The target was the PpiC domain of the foldase PrsA from Clostridium botulinum, and the binder was a nanobody of 116 residues.

Target sequence: PNTMNVSHILVKTEDEAKKVKKRLDAKEDFAKVAKEVSQDGSKDKGGLLGDISYSDSNLDPTFLKAAIALKEGAISNPVHTQFGYHIIKINS

Starting nanobody sequence: QLQLVESGGGLVQAGGSLRLSCTASGSRIDLGWFRQGPGKEREFVAYIGYYFELPYYADSVKGRFTISRDNAKNTLYLQMNSLKSEDTAVYYCAALGPLTGEPSVWGKGTRVTVSS

A model of the two together, with the target as the first chain:
């Protein structure tokens, strides 16, 4: 398919993002962590962004490139954009 | 093709509240509100992303205005509280380009008049 289902957690600093990554690597629930710490409006949906096209021209290109590079079920290391630091998860 | 239709403008007393809506036809794109007061240039009010739902506000409206969107309905909202006479303007919904954040498509606007 030409889409991926994506979630993320957005925080202000790299140190915060690294702490988020450690919590997720320790198998804490992604949606719960997103609701607790994410600064993005998607936090209320557990970080869910929904289905995103691999060719979406409206999404930050750094974010998109990082998301495309992940395998299904994978969670990224911190990804820096003009919005802060993202931890990205590919749901499917 | 993308079309933007604003609604909700009207006459309101200073200190009052008003909620604007903008319906965007089927676009996964960042949206914002701009306004143009009498004899003034069009100015940025607020913007919110489609994917990253982070609101950004002009300093003059921070704490008084709230931008939000319902992506399932492709609708953008602007809740305006504690209105001042300086908020009198035609309010425009705009689609913002992905790289620059510059408006690429404009609605026709909706007039807000704040009386003292």
């Amino acid at each position: 398919p030409n889409t991926m289902n994506v979630s993320h957690i957005l925080v202000k600093t790299e140190d915060e993002a690294k702490k988020v990554k450690k919590r997720l690597d320790a198998k804490e629930d992604f949606a719960k962590v997103a609701k607790e710490v994410s600064q993005d409006g998607s936090k209320d949906k557990g970080g869910l962004l929904g289905d995103i096209s691999y060719s979406d021209s409206n999404l930050d290109p750094t974010f998109l490139k990082a998301a495309i590079a992940l395998k299904e079920g994978a969670i990224s290391n911190p990804v820096h954009t003009q919005f802060g630091y993202h931890i990205i998860k590919i749901n499917s | 093709q993308l079309q933007l239709v604003e609604s909700g403008g009207g006459l309101v007393q200073a200190g009052g509240s008003l909620r604007l809506s903008c319906t965007a036809s089927g676009s996964r794109i960042d949206l914002g509100w701009f306004r143009q007061g009498p004899g003034k240039e069009r100015e940025f009010v607020a913007y919110i992303g489609y994917y990253f739902e982070l609101p950004y506000y002009a300093d003059s409206v921070k704490g008084r205005f709230t931008i939000s969107r319902d992506n399932a309905k492709n609708t953008l909202y602007l809740q305006m509280n504690s209105l001042k006479s300086e908020d009198t303007a035609v309010y425009y919904c705009a689609a913002l380009g992905p790289l620059t954040g510059e408006p690429s498509v404009w609605g026709k606007g909706t007039r807000v008049t704040v009386s003292s």

The site on the target comprised strand residues H8, L10, L49, D51, I52 and H86, helix residues G41, P61 and F63, and loop residues Q39, D40, D56 through D60, Q82 and F83. It thus mixed aliphatic and aromatic side chains with amides and acids. Numbering here is sequential along each chain and follows no antibody convention.

All structures and binding effects described here were computed, and none was measured. Each variant was made from the best design up to that point, called the parent sequence, and compared with it. Edited positions always belong to the nanobody, whose three recognition loops are CDR1, CDR2 and CDR3.

## Variant 1: position 51

The first edit was Y to I at position 51, in CDR2. The starting nanobody could not be placed reliably on the target, so the tyrosine's partners were unknown. The variant came out behind in the prediction and was set aside. Its placement was also uncertain. Isoleucine is hydrophobic but lacks the ring and hydroxyl of tyrosine, which suggested that one or both were useful here.

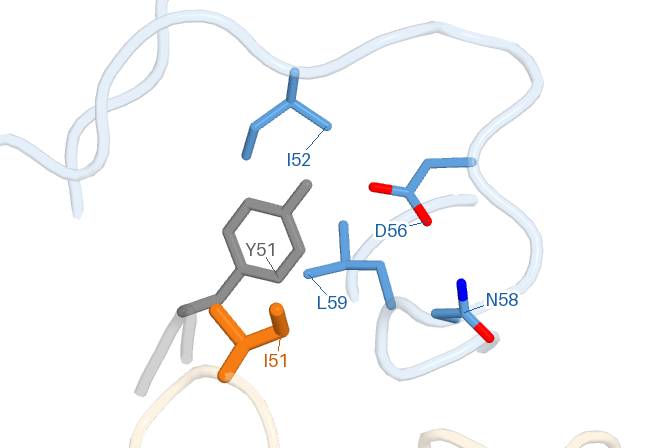
Y to I at position 51, with the old side chain in gray, the new one in orange, and target residues I52, D56, N58 and L59 in blue. In every panel, a dashed line is a polar contact in that particular model; the discussion ignores those that don't recur across predictions.

## Variant 2: position 52

The neighboring CDR2 residue, likewise without known partners, was edited from F to T at position 52. A weaker binder was expected, and the parent sequence stood. No dependable contacts emerged, although the loss of a large nonpolar ring to a small polar side chain was a plausible cause.

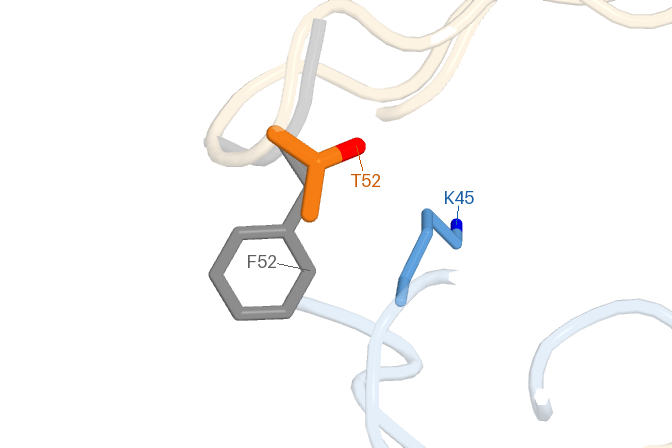
F to T at position 52, with the old binder laid onto the new pose and target residue K45 shown.

## Variant 3: position 54

L to K at position 54 put a positive charge into CDR2, replacing a leucine whose contacts were unresolved. The prediction placed this variant behind the parent sequence, so leucine stayed. There was no trustworthy model of the complex to consult. One possibility was that the position favored a nonpolar side chain, since a charged amine is costly to remove from water.

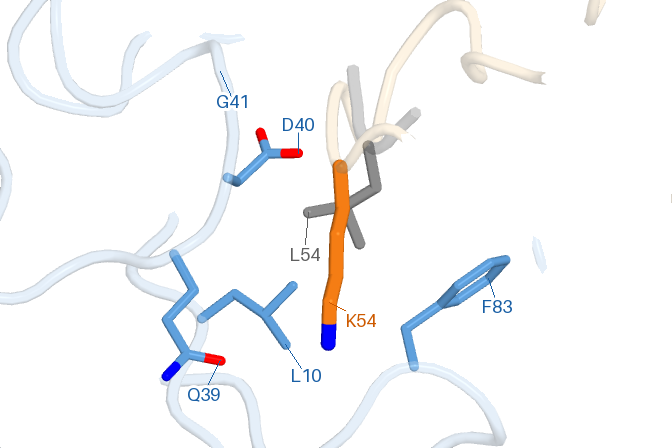
L to K at position 54, shown with target residues L10, Q39, D40, G41 and F83.

## Variant 4: positions 29 and 53

Two edits came together: I to D at position 29, in CDR1, and E to S at position 53, in CDR2. Neither original residue had established contacts. The pair came out slightly behind in the prediction and was dropped. One loop had gained an acid while the other lost one, but with the binding geometry still unsettled, the small setback could not be assigned to either.

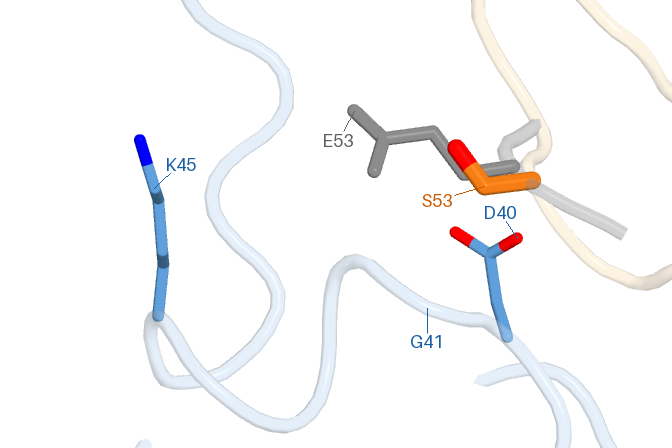
E to S at position 53, shown with target residues D40, G41 and K45.

## Variant 5: position 47

Y to F at position 47 removed a hydroxyl at the edge of CDR2, where the tyrosine had no identifiable partner. Predicted binding was about the same, and the parent sequence was retained. The variant's position on the target remained doubtful, and the result gave no sign that the hydroxyl mattered.

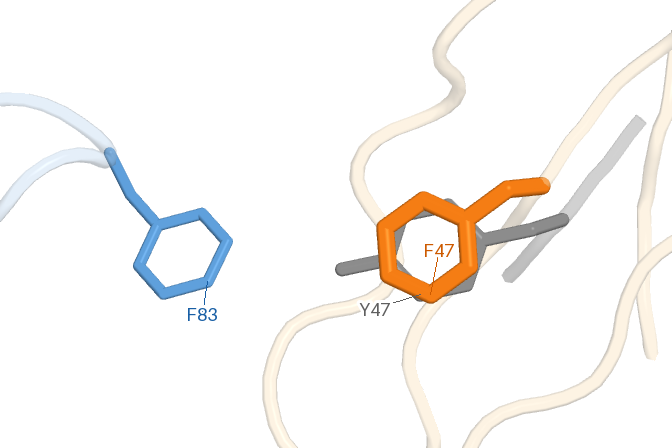
Y to F at position 47, shown with target residue F83.

## Variant 6: position 54

The CDR2 leucine, its contacts still undefined, was next edited from L to S at position 54. This variant was expected to be a weaker binder and was not kept. It yielded no reliable contacts either. Because both a long charged residue and a small neutral one had fallen short, the simplest inference was that leucine's nonpolar bulk was being missed.

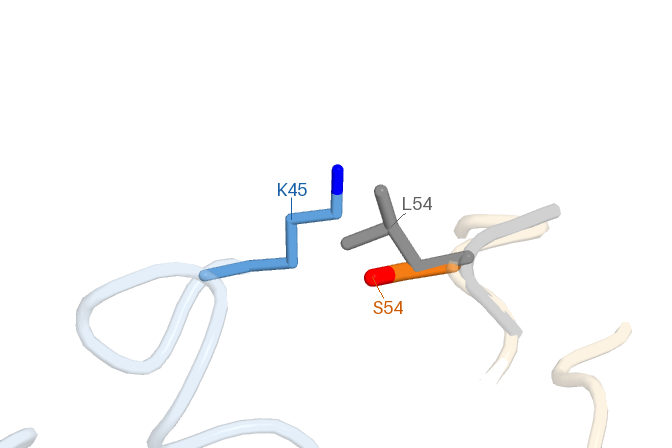
L to S at position 54, with the old binder superimposed on the new pose and target residue K45 shown.

## Variant 7: position 47

Y to W at position 47 enlarged the aromatic side chain bordering CDR2, for which no target partner was known. The variant finished roughly level in the prediction, and tyrosine remained. The complex was again poorly defined. Three aromatic residues had now performed alike, suggesting little sensitivity to ring type in this background.

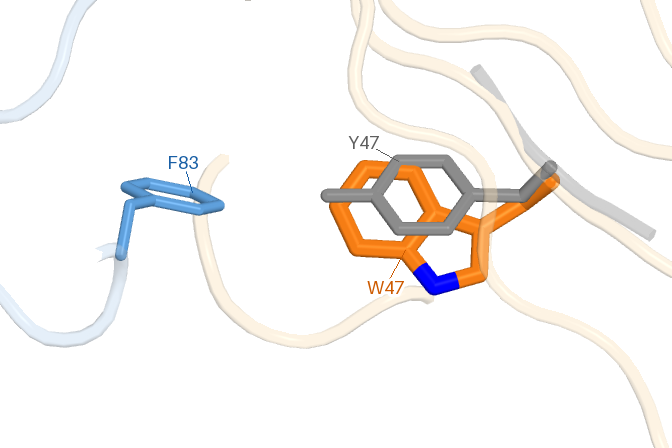
Y to W at position 47, shown with target residue F83.

## Variant 8: position 98

In CDR3, P to L at position 98 replaced a proline whose contacts could not be assigned. Expected binding hardly changed, and the edit was not adopted. Leucine allows more backbone freedom and offers more nonpolar surface, but the nanobody still lacked a convincing placement.

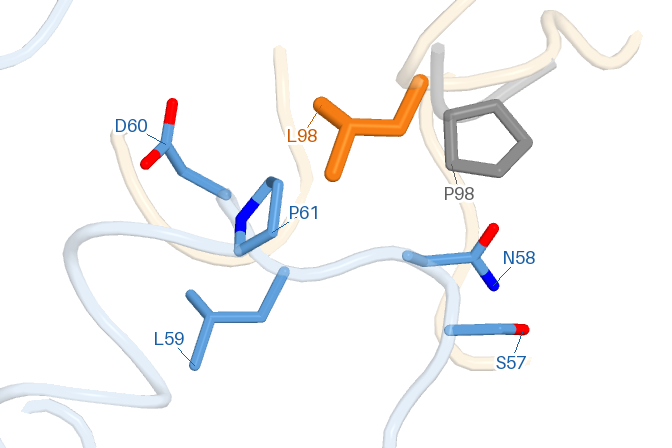
P to L at position 98, shown with target residues S57, N58, L59, D60 and P61.

## Variant 9: position 101

G to R at position 101 added a long, positively charged side chain to CDR3, where the glycine had no known contacts. The variant came out ahead in the prediction and became the parent sequence.

The complex could now be modelled with enough confidence to read its contacts, and nanobody R101 formed a hydrogen bond with target Q82. Arginine carries hydrogen-bond donors far from the backbone, so it probably supplied an anchor that glycine could not. Attraction to the acidic site may also have helped, although no salt bridge was seen for it.

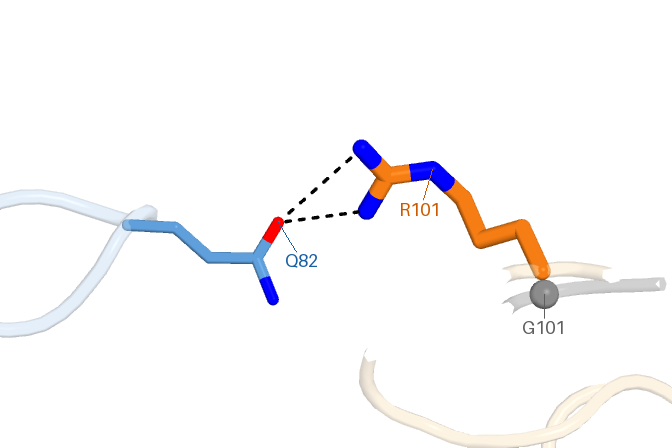
G to R at position 101, shown with target residue Q82.

## Variant 10: position 98

The next edit was P to T at position 98. In the new parent sequence, this proline rested against target N58, and its backbone formed a hydrogen bond with target Q82. The prediction was essentially a tie, so proline stayed.

Threonine kept the contact with N58 and hydrogen-bonded to that residue's backbone, while the bond from position 98 to Q82 disappeared. Elsewhere, nanobody E53 settled against target G41 and gained a backbone-to-backbone hydrogen bond with it. Gains and losses may have offset each other, as a new hydrogen bond often merely replaces one with water.

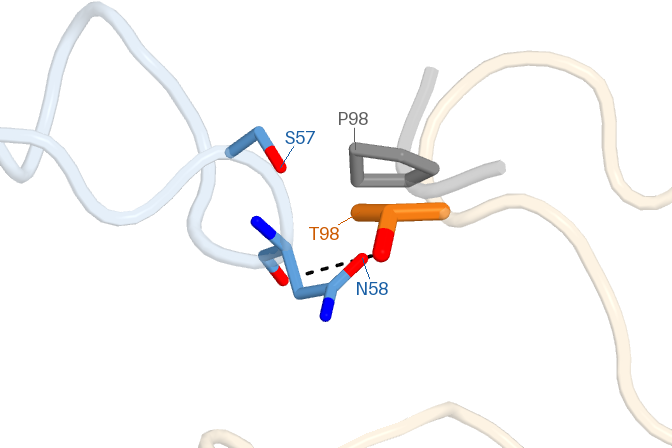
P to T at position 98, shown with target residues S57 and N58.

## Variant 11: position 98

P to V at position 98 replaced the same proline, which touched target N58 and bonded through its backbone to target Q82. The variant was expected to be a slightly stronger binder, and it was carried forward with R101.

Valine lay against N58 without retaining the bond to Q82, so the contacts did not explain the gain. Threonine has nearly the same shape, which hinted at a mild preference for a compact nonpolar side chain.

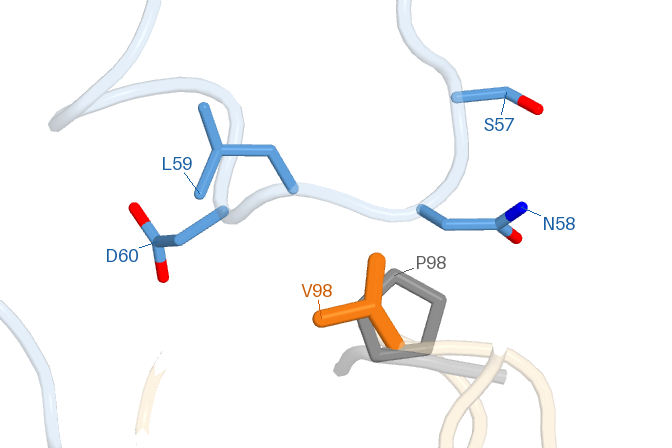
P to V at position 98, shown with target residues S57, N58, L59 and D60.

## Variant 12: position 98

V to D at position 98 exchanged the valine lying against target N58 for an acid of similar size. This variant fell far behind in the prediction, and valine was kept.

The nanobody could no longer be positioned reliably. The target loop around N58 included D56 and D60, so a further carboxylate may have been repelled, or may have been too costly to bury. Polarity alone was a less likely cause, because neutral threonine had been tolerated.

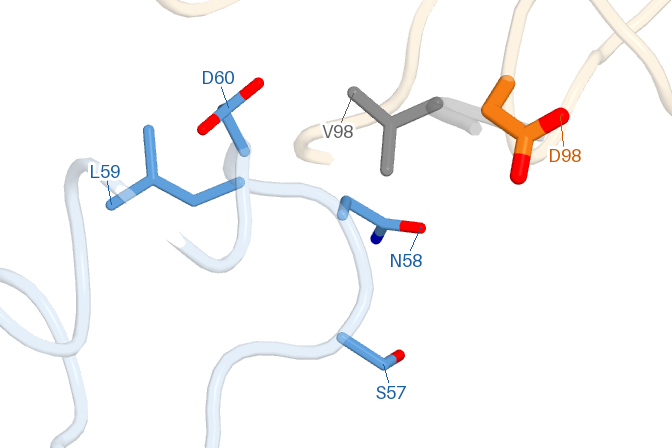
V to D at position 98, shown with target residues S57, N58, L59 and D60.

## Variant 13: positions 53 and 97

This variant combined E to I at position 53, in CDR2, with G to N at position 97, in CDR3. The glutamate had used its backbone to hydrogen-bond with target D40, while the glycine had made no persistent contact. Together the edits came out ahead in the prediction, and both entered the parent sequence.

Nanobody I53 preserved the bond to D40, fitted against target G41 and formed a backbone-to-backbone hydrogen bond with it. Nanobody N97 found no lasting partner on the target. Removing a negative charge near D40 was a plausible benefit, particularly as similar G41 contacts had brought no net gain in variant 10, where the glutamate remained. However, asparagine could have influenced the shape of CDR3, and neither edit was tested alone.

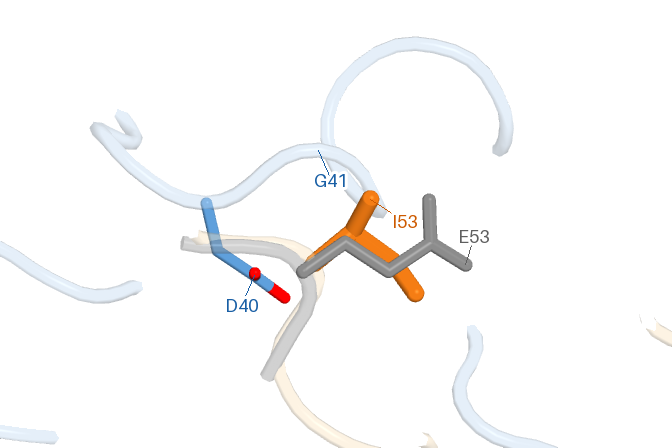
E to I at position 53, shown with target residues D40 and G41.

## Variant 14: position 52

F to L at position 52 altered a residue whose ring nestled among target H8, L59, F63, F83 and H86. The result was expected to be a much weaker binder and was discarded.

No credible arrangement of the complex remained. Since leucine and, earlier, threonine had both fared worse than phenylalanine, this largely aromatic pocket appeared to need the size and flat face of a ring. Hydrophobic character alone did not seem sufficient.

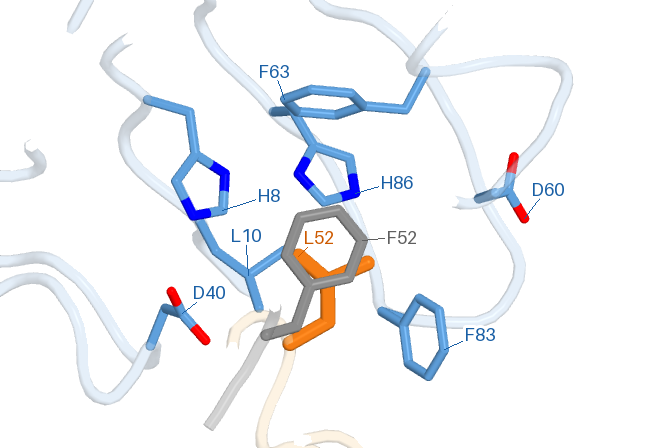
F to L at position 52, shown with target residues H8, L10, D40, D60, F63, F83 and H86.

## Variant 15: positions 52 and 101

F to Y at position 52 was paired with R to Q at position 101. The phenylalanine had occupied the pocket of target H8, L59, F63, F83 and H86, and the arginine had hydrogen-bonded to target Q82. The prediction put the variant far behind, and neither edit was retained.

Its placement was too uncertain to reveal new contacts. Tyrosine may have brought a hydroxyl into a pocket with no room or partner for it, while the shorter, uncharged glutamine may have failed to hold Q82. Either edit, or both, could have caused the loss.

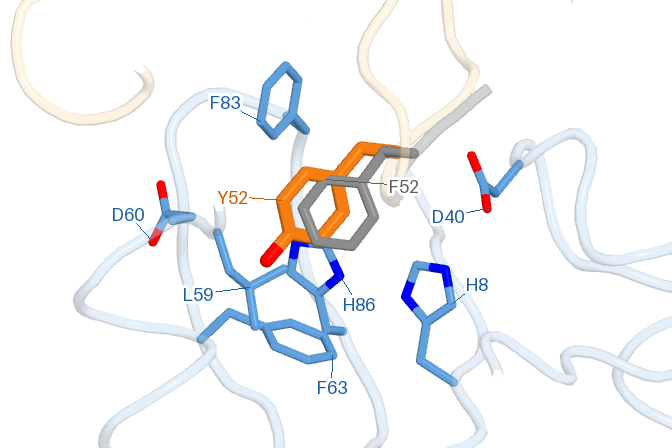
F to Y at position 52, shown with target residues H8, D40, L59, D60, F63, F83 and H86.

## Variant 16: positions 29 and 51

I to S at position 29 accompanied Y to V at position 51. The isoleucine had leaned on target N58. The tyrosine had stretched along target I52, D56, N58 and L59, forming a hydrogen bond with D56. Far weaker binding was expected, and the parent sequence was unchanged.

The modelled complex lost its definition. Both edits shortened side chains that met the same target loop, probably leaving it poorly supported. Variant 1 had independently pointed to the value of tyrosine at position 51, but the contribution of position 29 was never isolated.

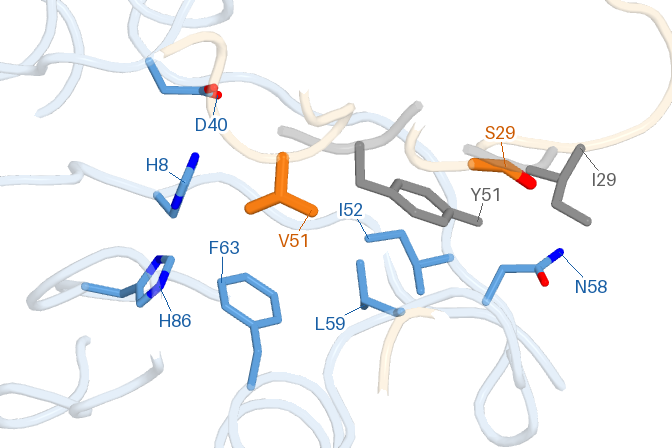
Y to V at position 51 and I to S at position 29, shown with target residues H8, D40, I52, N58, L59, F63 and H86.

## Variant 17: position 98

V to I at position 98 lengthened a side chain that, in the current parent sequence, touched target N58 and L59. The two designs came out about even in the prediction, and valine remained.

Isoleucine maintained those contacts and also reached target D60 and F83, while nanobody L54 came against target D40. The broader contact brought no evident advantage, suggesting that valine already provided most of what this position could offer.

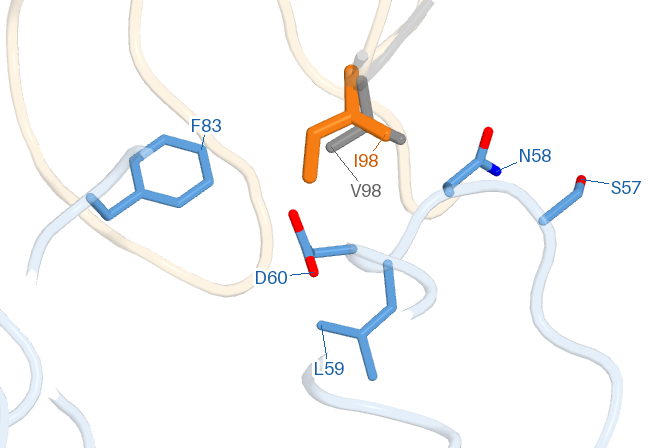
V to I at position 98, shown with target residues S57, N58, L59, D60 and F83.

## The final design and the target's preferences

The best design overall was variant 13, which carried E to I at position 53, G to N at position 97, P to V at position 98 and G to R at position 101. It came out far ahead of the starting nanobody in the prediction, and its interface was modelled with moderate confidence.

Final nanobody sequence: QLQLVESGGGLVQAGGSLRLSCTASGSRIDLGWFRQGPGKEREFVAYIGYYFILPYYADSVKGRFTISRDNAKNTLYLQMNSLKSEDTAVYYCAALNVLTREPSVWGKGTRVTVSS

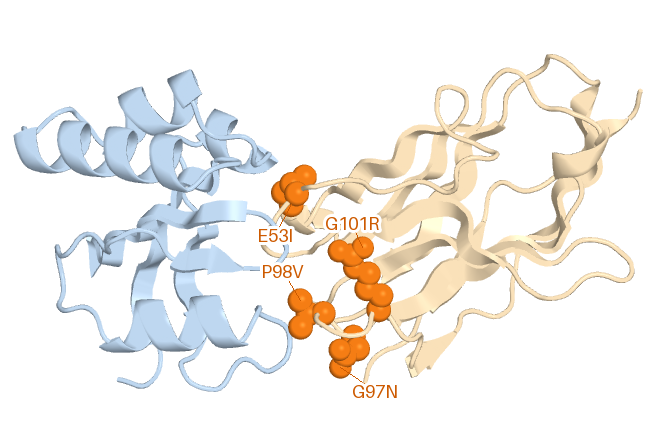
The whole final complex, with the target in pale blue, the binder in pale orange, and side chains that differ from the start as orange spheres.

The predictions favored a binder built around an aromatic pair in CDR2. Phenylalanine at position 52 filled the pocket of target H8, L59, F63, F83 and H86, while tyrosine at position 51 lay along the adjoining loop and hydrogen-bonded to target D56. Beside them, leucine was preferred at position 54, where it covered target L10 and F83. Position 53 bonded to target D40 and G41 through its backbone, and isoleucine there was favored in combination with asparagine at position 97.

In CDR3, the predictions favored arginine at position 101, within reach of target Q82, and by a small margin a branched nonpolar residue at position 98, against target N58 and L59. Nanobody I29 also touched target N58, nanobody L99 met target P61, and nanobody R28 hydrogen-bonded to target D51 and N58, although the individual importance of these nanobody residues was not established.

The changes to avoid, according to the predictions, were loss of the ring at position 51 or 52, a polar or charged replacement at position 54, and an acid at position 98. Aromatic exchanges at position 47 and bulk beyond valine at position 98 offered no clear computed benefit.